The target is the DNA alkylation repair protein from Parabacteroides bouchesdurhonensis.

Target sequence: MEDKLREIRNKLRLGMNGVTSASMREKGIVYKLNFGVSIPEIYKIAAGYEADATLASAMWKEDVRELKIMATMLQPVNSFTHEQAEKWMSEITYPEIAEQAARNLYAKLPEADEIATHFMYNRKDIYARAIAFLVFMYLFAAGSEIENSHIDAFWVESIRSLTSTSFAAGWFEKQAALKALKCYGRQSEEQARKVLLELAYLKESDVPELQEIYNDLKFEFEYYF

Starting minibinder sequence: SPRKRKVDALFDIAQKAQKGKSLEEVYRIMDRLGLDGDYLLRDYIGFILEEGIKTGDEQLYEIIEENIDIYPTISFRDIAKLEEALE

Predicted complex (target, then binder):
Amino acid sequence: MEDKLREIRNKLRLGMNGVTSASMREKGIVYKLNFGVSIPEIYKIAAGYEADATLASAMWKEDVRELKIMATMLQPVNSFTHEQAEKWMSEITYPEIAEQAARNLYAKLPEADEIATHFMYNRKDIYARAIAFLVFMYLFAAGSEIENSHIDAFWVESIRSLTSTSFAAGWFEKQAALKALKCYGRQSEEQARKVLLELAYLKESDVPELQEIYNDLKFEFEYYF
Amino acid sequence: SPRKRKVDALFDIAQKAQKGKSLEEVYRIMDRLGLDGDYLLRDYIGFILEEGIKTGDEQLYEIIEENIDIYPTISFRDIAKLEEALE
């Protein structure tokens, strides 16, 4: 294992980008180490290794951007328990890691829709709801089977996060909800019309942000279909 | 196709940036457009511009097309905003 970690760090050094890592620091994203390696390059490095829970756990614990991302790529889905899923989620400190965990790990779990629904009702952990919406986004984009009860929950909760003025949802969570509704609507013209019909009242909102949500969705579905 | 239109627009962004914009400048344009929170788009732009330094145009287009599926949910509207801002 230590030889693999040394090898991985060497490959990350070769791919480093100081402009990218400096840009993240400027925005308040601070790790002990950040090589600034792009996600496609991280993916290419990870593809040279087999999924390994011990290695993934060791990488996840490091305060190193690329190792946390790689941990989400190399953690075996068949050994990742619900308890571990909650623990890792509660330890996420930046939106990029939430997005990578959703894509590489949470959306690939056998009961991804069930886990996402559970996270969707977690108001305790900062990224729980955003991860839930991102998991639904990836499931919709892949055409994955989702139980209707989970789709119904997603519908209510994503719209609440995206549109409610009384619900305290941050920007990242709102973007996750928006992206997920786009992927839901792209599955069929009927689903696209359902989204636009539900949100049509936003066209007449005095709040420019809410008008823009409707316009963005309308543009997306007109572009796609 | 929607996928092809995204690839074409991303390639156009790379070509426009190569005419005198650093990656740092492109990131600042993205910040002004309100795209700074789209971590997937921002990451892919960084990747594309880095690869554009190393490769010719035909190879760069192929690299963009080969890797776009890592980013299935990048909004065409956001790509188009950036493409237009670089004119």

Every structure and binding outcome described here is a computed prediction, not a measurement.

## Trial 1: D31E+E51S

The starting design is the first template. Its Asp31 forms a salt bridge with target Lys27, while its Glu51 has no regular target partner. The predicted effect of D31E+E51S is neutral, and the template stays. The longer Glu31 keeps the charge but loses the bridge, suggesting that this pairing is dispensable.

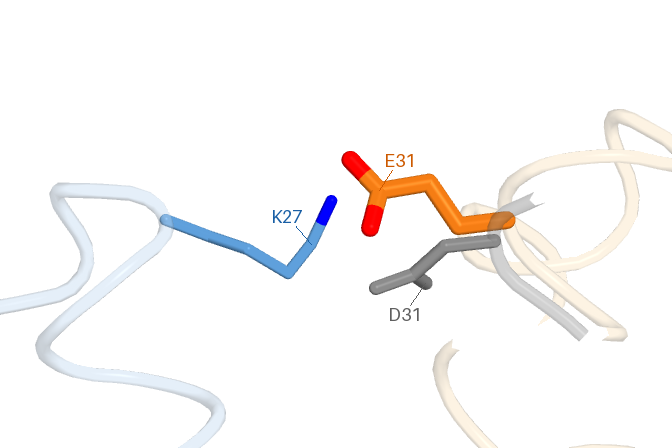
D31E beside target Lys27, with the old side chain gray, the new one orange and the target residue blue. Throughout, dashed lines are the polar contacts of just the one model drawn; the discussion ignores those that don't recur across predictions.

## Trial 2: F47W+F76Y+E84Q

Binder Phe47 rests on target Ser38 and Pro40, binder Phe76 meets target Tyr223, and binder Glu84 makes no lasting contact. The calculation disfavors these swaps. Trp47 keeps the same partners, while Tyr76 also reaches target Arg186, Glu220 and Tyr224. The wider contact does not explain the loss, and no swap can be singled out.

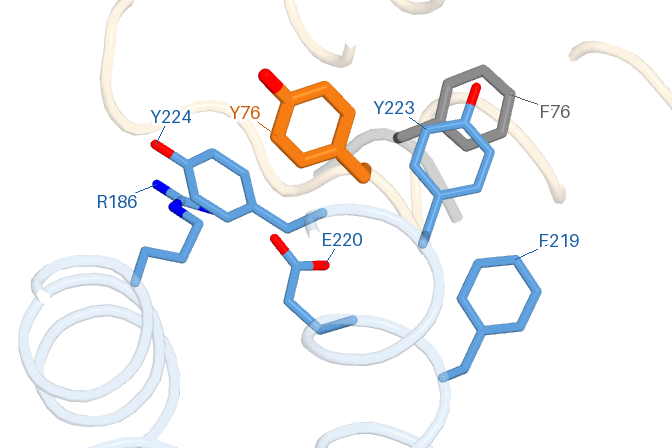
F76Y among target Arg186, Phe219, Glu220, Tyr223 and Tyr224.

## Trial 3: G34Q+F47W

Tryptophan again replaces binder Phe47 over target Ser38 and Pro40, now with a swap at Gly34, a binder loop residue without a target partner. The result is a predicted loss. Gln34 finds no partner and Trp47 gains none. The larger ring may fit less well, or the loop may need glycine's flexibility.

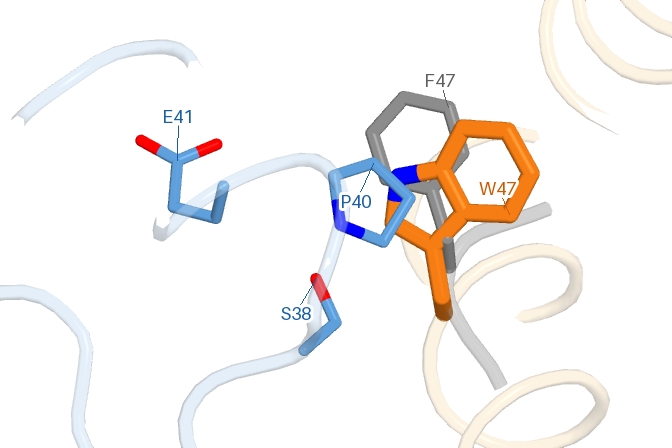
F47W near target Ser38, Pro40 and Glu41.

## Trial 4: Y27S+E51I

Tyr27, in the binder's second helix, hydrogen-bonds to target Thr20 and lies against target Ser23; binder Glu51 does not engage the target. The pair of swaps is predicted to be very harmful, and the variant cannot be placed reliably. Serine is probably too short to replace tyrosine's ring and distant hydroxyl, though Ile51 may contribute.

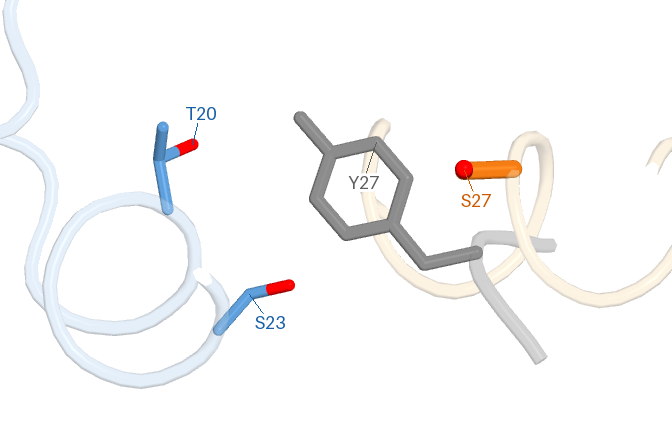
Y27S, overlaid on the template's pose, with target Thr20 and Ser23.

## Trial 5: A9R+L23Q+Y39F

Binder Ala9 has no target partner, binder Leu23 touches target Val19, and binder Tyr39 sits against target Ile29, Pro95 and Glu96. The calculation favors the swaps, and all three enter the template.

Arg9 lies against target Tyr223 and hydrogen-bonds to it. Gln23 stays on target Val19 while adding hydrogen bonds to target Asn17 and Thr20, and Phe39 keeps the old ring's partners. The new polar contacts plausibly drive the gain, but no swap is tested alone.

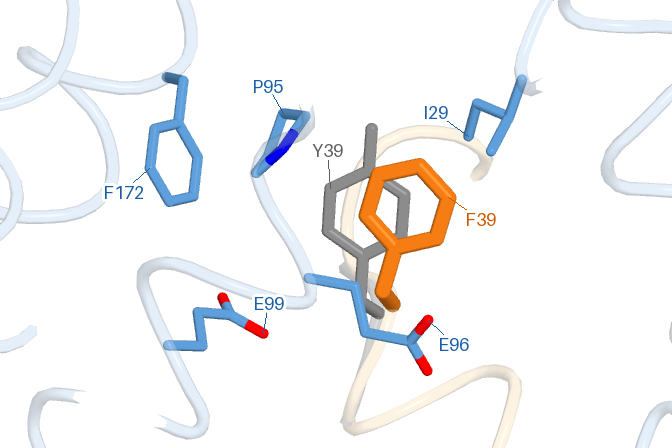
Y39F among target Ile29, Pro95, Glu96, Glu99 and Phe172.

## Trial 6: Q23H+I74M

These swaps replace binder Gln23, which contacts target Asn17, Val19 and Thr20, and binder Ile74, an unengaged loop residue. The predicted effect is negative. His23 loses the hydrogen bonds and only grazes target Val19, while Met74 brushes target Arg186 and Glu220. A rigid imidazole probably cannot position its polar atoms as glutamine's flexible side chain does.

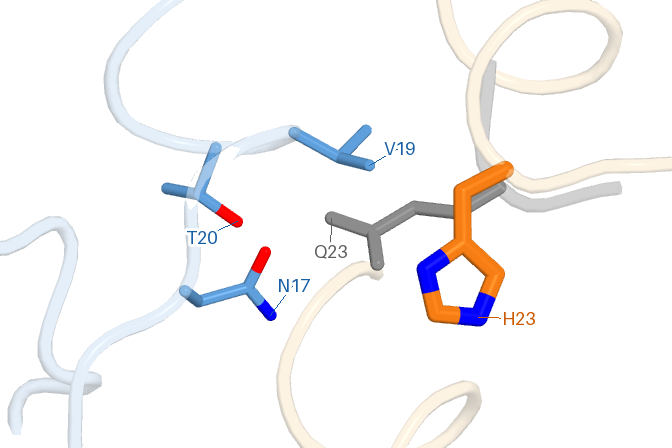
Q23H beside target Asn17, Val19 and Thr20.

## Trial 7: F47W+I48V+F76Y

In the template, Phe47 covers target Ser38 and Pro40, binder Ile48 has no target partner, and binder Phe76 contacts target Glu220, Tyr223 and Tyr224. Together the swaps are predicted to be harmless but no help, so none is kept.

Trp47 retains its partners, and Tyr76 rests on target Glu220 and Tyr223. Salt bridges from binder Asp38 to target Lys179 and from binder Asp43 to target Arg65 disappear, so they may matter little or be offset elsewhere.

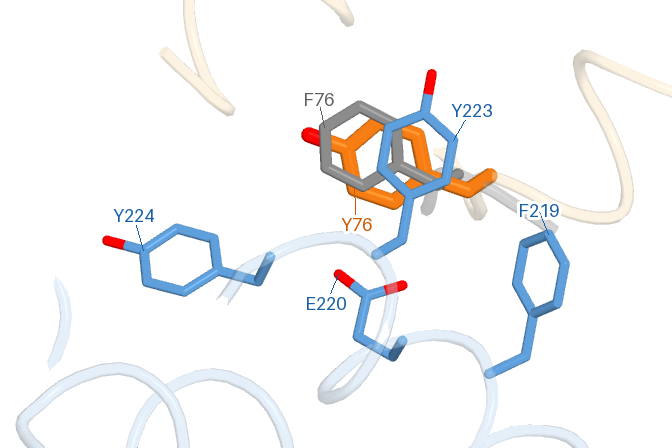
F76Y with target Phe219, Glu220, Tyr223 and Tyr224.

## Trial 8: I68L+F76Y+A80D

Binder Phe76, against target Tyr223 and Tyr224, now changes alongside binder Ile68, which lacks a target contact, and binder Ala80, which skims target Phe219. A large predicted loss follows. Tyr76 preserves the old contacts and Leu68 makes none, but Asp80 presses against target Phe219. Putting a carboxylate on a hydrophobic ring in an acidic stretch of the target is a likely cost.

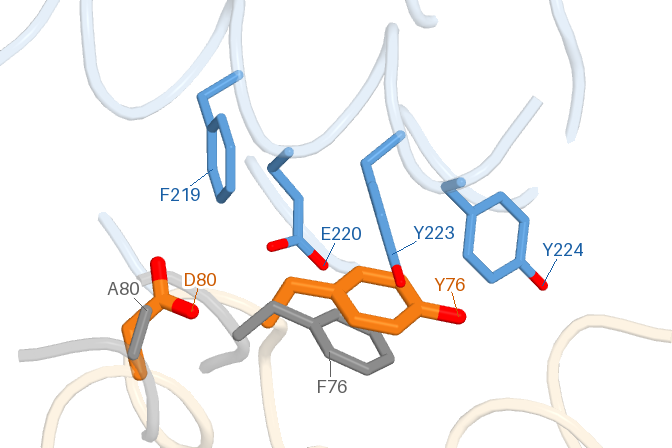
F76Y+A80D near target Phe219, Glu220, Tyr223 and Tyr224.

## Trial 9: F76S+R77Q

Both swaps fall in the binder's fifth helix. Phe76 leans on target Tyr223 and Tyr224, while its neighbor Arg77 forms a salt bridge with target Glu212 and runs along target Asp216 and Phe219. The calculation strongly disfavors the pair and yields no dependable binding arrangement. Removing both ring and positive charge probably leaves little to match this aromatic, acidic surface.

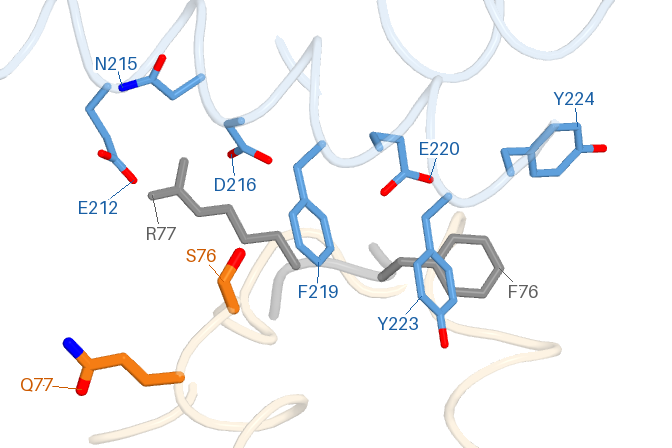
F76S+R77Q, overlaid on the template's pose, near target Glu212, Asp216, Phe219, Tyr223 and Tyr224.

## Trial 10: R9W+F39K+K81S

Binder Arg9 hydrogen-bonds to target Tyr223, binder Phe39 covers target Ile29, Pro95 and Glu96, and binder Lys81 has no regular partner. The predicted effect is strongly negative, with the binder's placement too uncertain to assign contacts. Lysine may suit the partly hydrophobic patch poorly despite the nearby acid, though losing Arg9 could also matter.

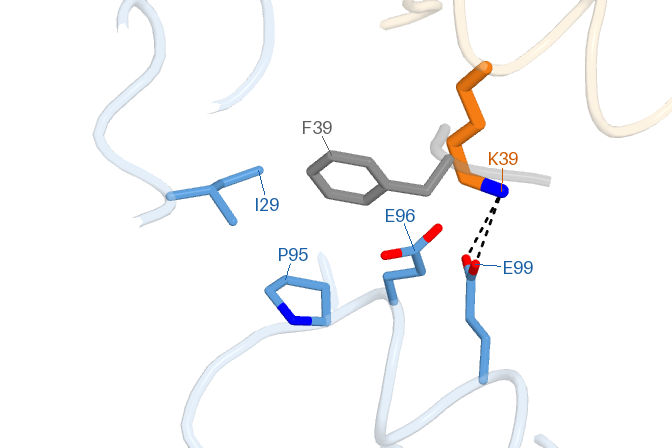
F39K with target Ile29, Pro95, Glu96 and Glu99.

## Trial 11: F47T+E50N

In the binder's third helix, Phe47 lies on target Ser38 and Pro40, and Glu50 lightly contacts target Met16 and Asn17. Swapping both is predicted to be very harmful. Thr47 hardly reaches the old partners, Asn50 only grazes target Asn17, and binder Tyr71 loses contact with target Pro40. Threonine seems too small to maintain the aromatic cover over that proline, although its effect is not isolated.

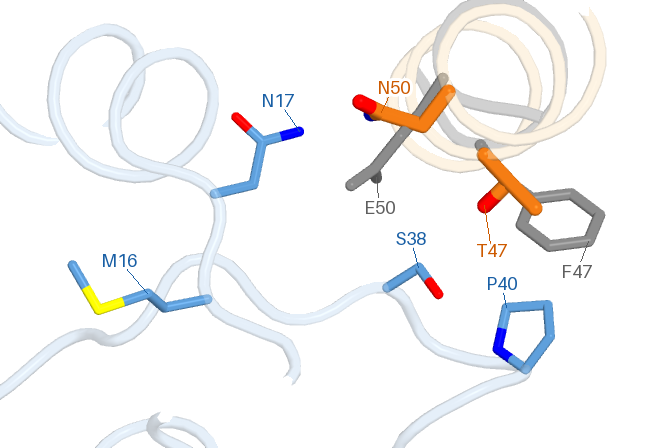
F47T+E50N beside target Met16, Asn17, Ser38 and Pro40.

## Trial 12: E24V+E50L

Hydrophobic residues replace binder Glu24, which brushes target Val19, and binder Glu50, which brushes target Met16 and Asn17. The outcome is a large predicted loss, with no trustworthy placement. Such faint original contacts do not explain it; the glutamates may matter for surface polarity or helix stability.

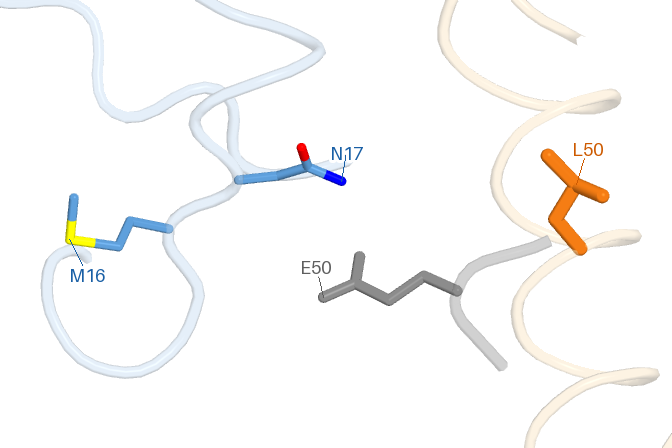
E50L, overlaid on the template's pose, with target Met16 and Asn17.

## Trial 13: F39Q+R77N

Amides replace binder Phe39, on target Ile29, Pro95 and Glu96, and binder Arg77, on target Glu212, Asp216 and Phe219. This variant is heavily disfavored by the calculation. Gln39 retains only target Glu96. Asn77 hydrogen-bonds to target Asp216 but cannot form the salt bridge to target Glu212. The new bond apparently cannot make up for the lost hydrophobic contact and charge pairing.

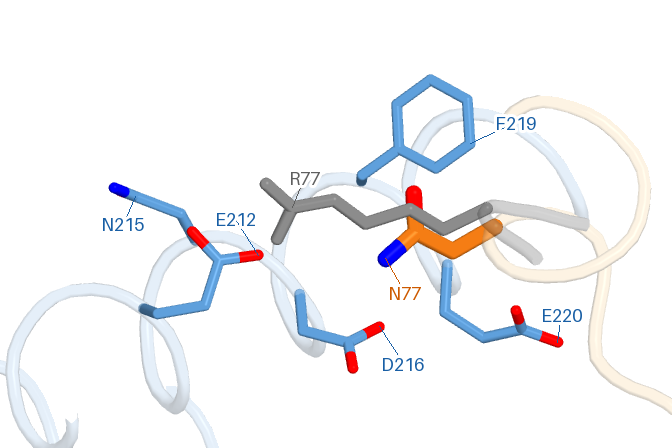
R77N among target Glu212, Asn215, Asp216, Phe219 and Glu220.

## Trial 14: P72E+F76Y

Binder Pro72, ending the fourth helix, touches target Tyr138 and Ala141, and its backbone hydrogen-bonds to target Arg186. Binder Phe76 contacts target Glu220, Tyr223 and Tyr224. The swaps bring a predicted gain, and both join the template.

Tyr76 adds target Phe219 to those partners, while Glu72 only skims target Ala141 and Arg186. Nearby, the backbone of binder Asp69 gains a hydrogen bond to target Arg103, and binder Ile70 reaches target Ile39. Since earlier combinations containing F76Y bring no gain, replacing the proline may let this segment settle differently, alone or in concert with the tyrosine.

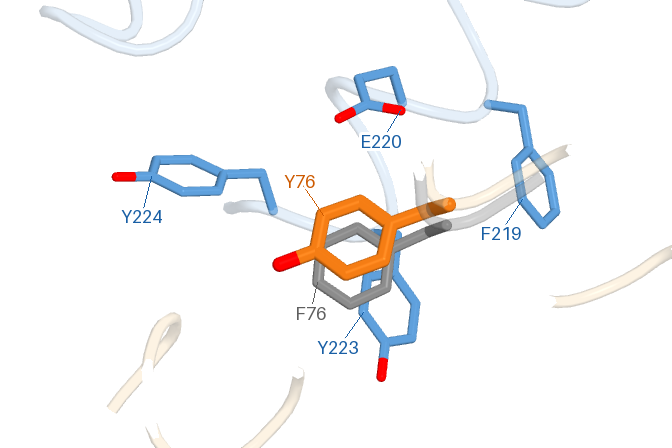
F76Y beside target Phe219, Glu220, Tyr223 and Tyr224.

## Trial 15: I70V+R77F

Binder Ile70 nestles among target Ile39, Pro40, Tyr43 and Arg103, while binder Arg77 pairs with target Glu212 and lies along target Asp216 and Phe219. The predicted effect is sharply negative. Neither Val70 nor Phe77 holds a lasting target contact. Shortening one side chain and removing the other's charge may loosen both patches, but their shares cannot be separated.

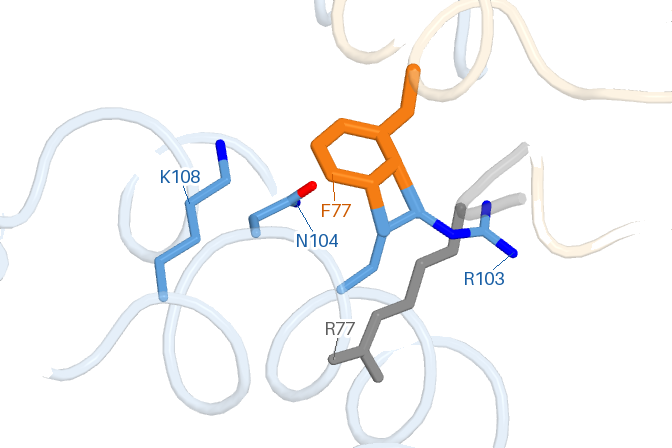
R77F, with the template overlaid on the new pose, near target Arg103, Asn104 and Lys108.

## The final design

The best design comes from trial 14 and carries A9R+L23Q+Y39F+P72E+F76Y. The calculation strongly favors it over the start, and its interface is predicted with confidence.

Final sequence: SPRKRKVDRLFDIAQKAQKGKSQEEVYRIMDRLGLDGDFLLRDYIGFILEEGIKTGDEQLYEIIEENIDIYETISYRDIAKLEEALE

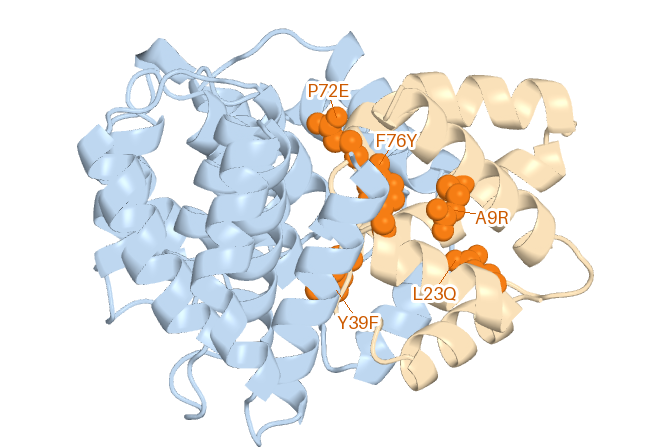
The final complex, with the target pale blue, the binder pale orange and side chains that differ from the start as orange spheres.

## What this target wants

The predictions favor aromatic binder residues on several patches: Tyr27 at target Thr20 and Ser23, Phe39 at target Ile29 and Pro95, and Phe47, supported by binder Ile70, at target Pro40. Along the target's acidic, aromatic stretch from Glu212 to Tyr224, they favor binder Arg77 and a ring at binder position 76, best as tyrosine paired with Glu72. Long hydrogen-bonding side chains complete the preferred set, with binder Gln23 reaching target Asn17 and Thr20, and binder Arg9 reaching target Tyr223.

On the binder, the predictions argue against replacing those rings with small or polar side chains, removing Arg77's charge, placing an acid at position 80, or making Glu24 and Glu50 hydrophobic. Tryptophan at position 47 shows no predicted advantage. Because every trial combines swaps, each single-position preference remains an inference.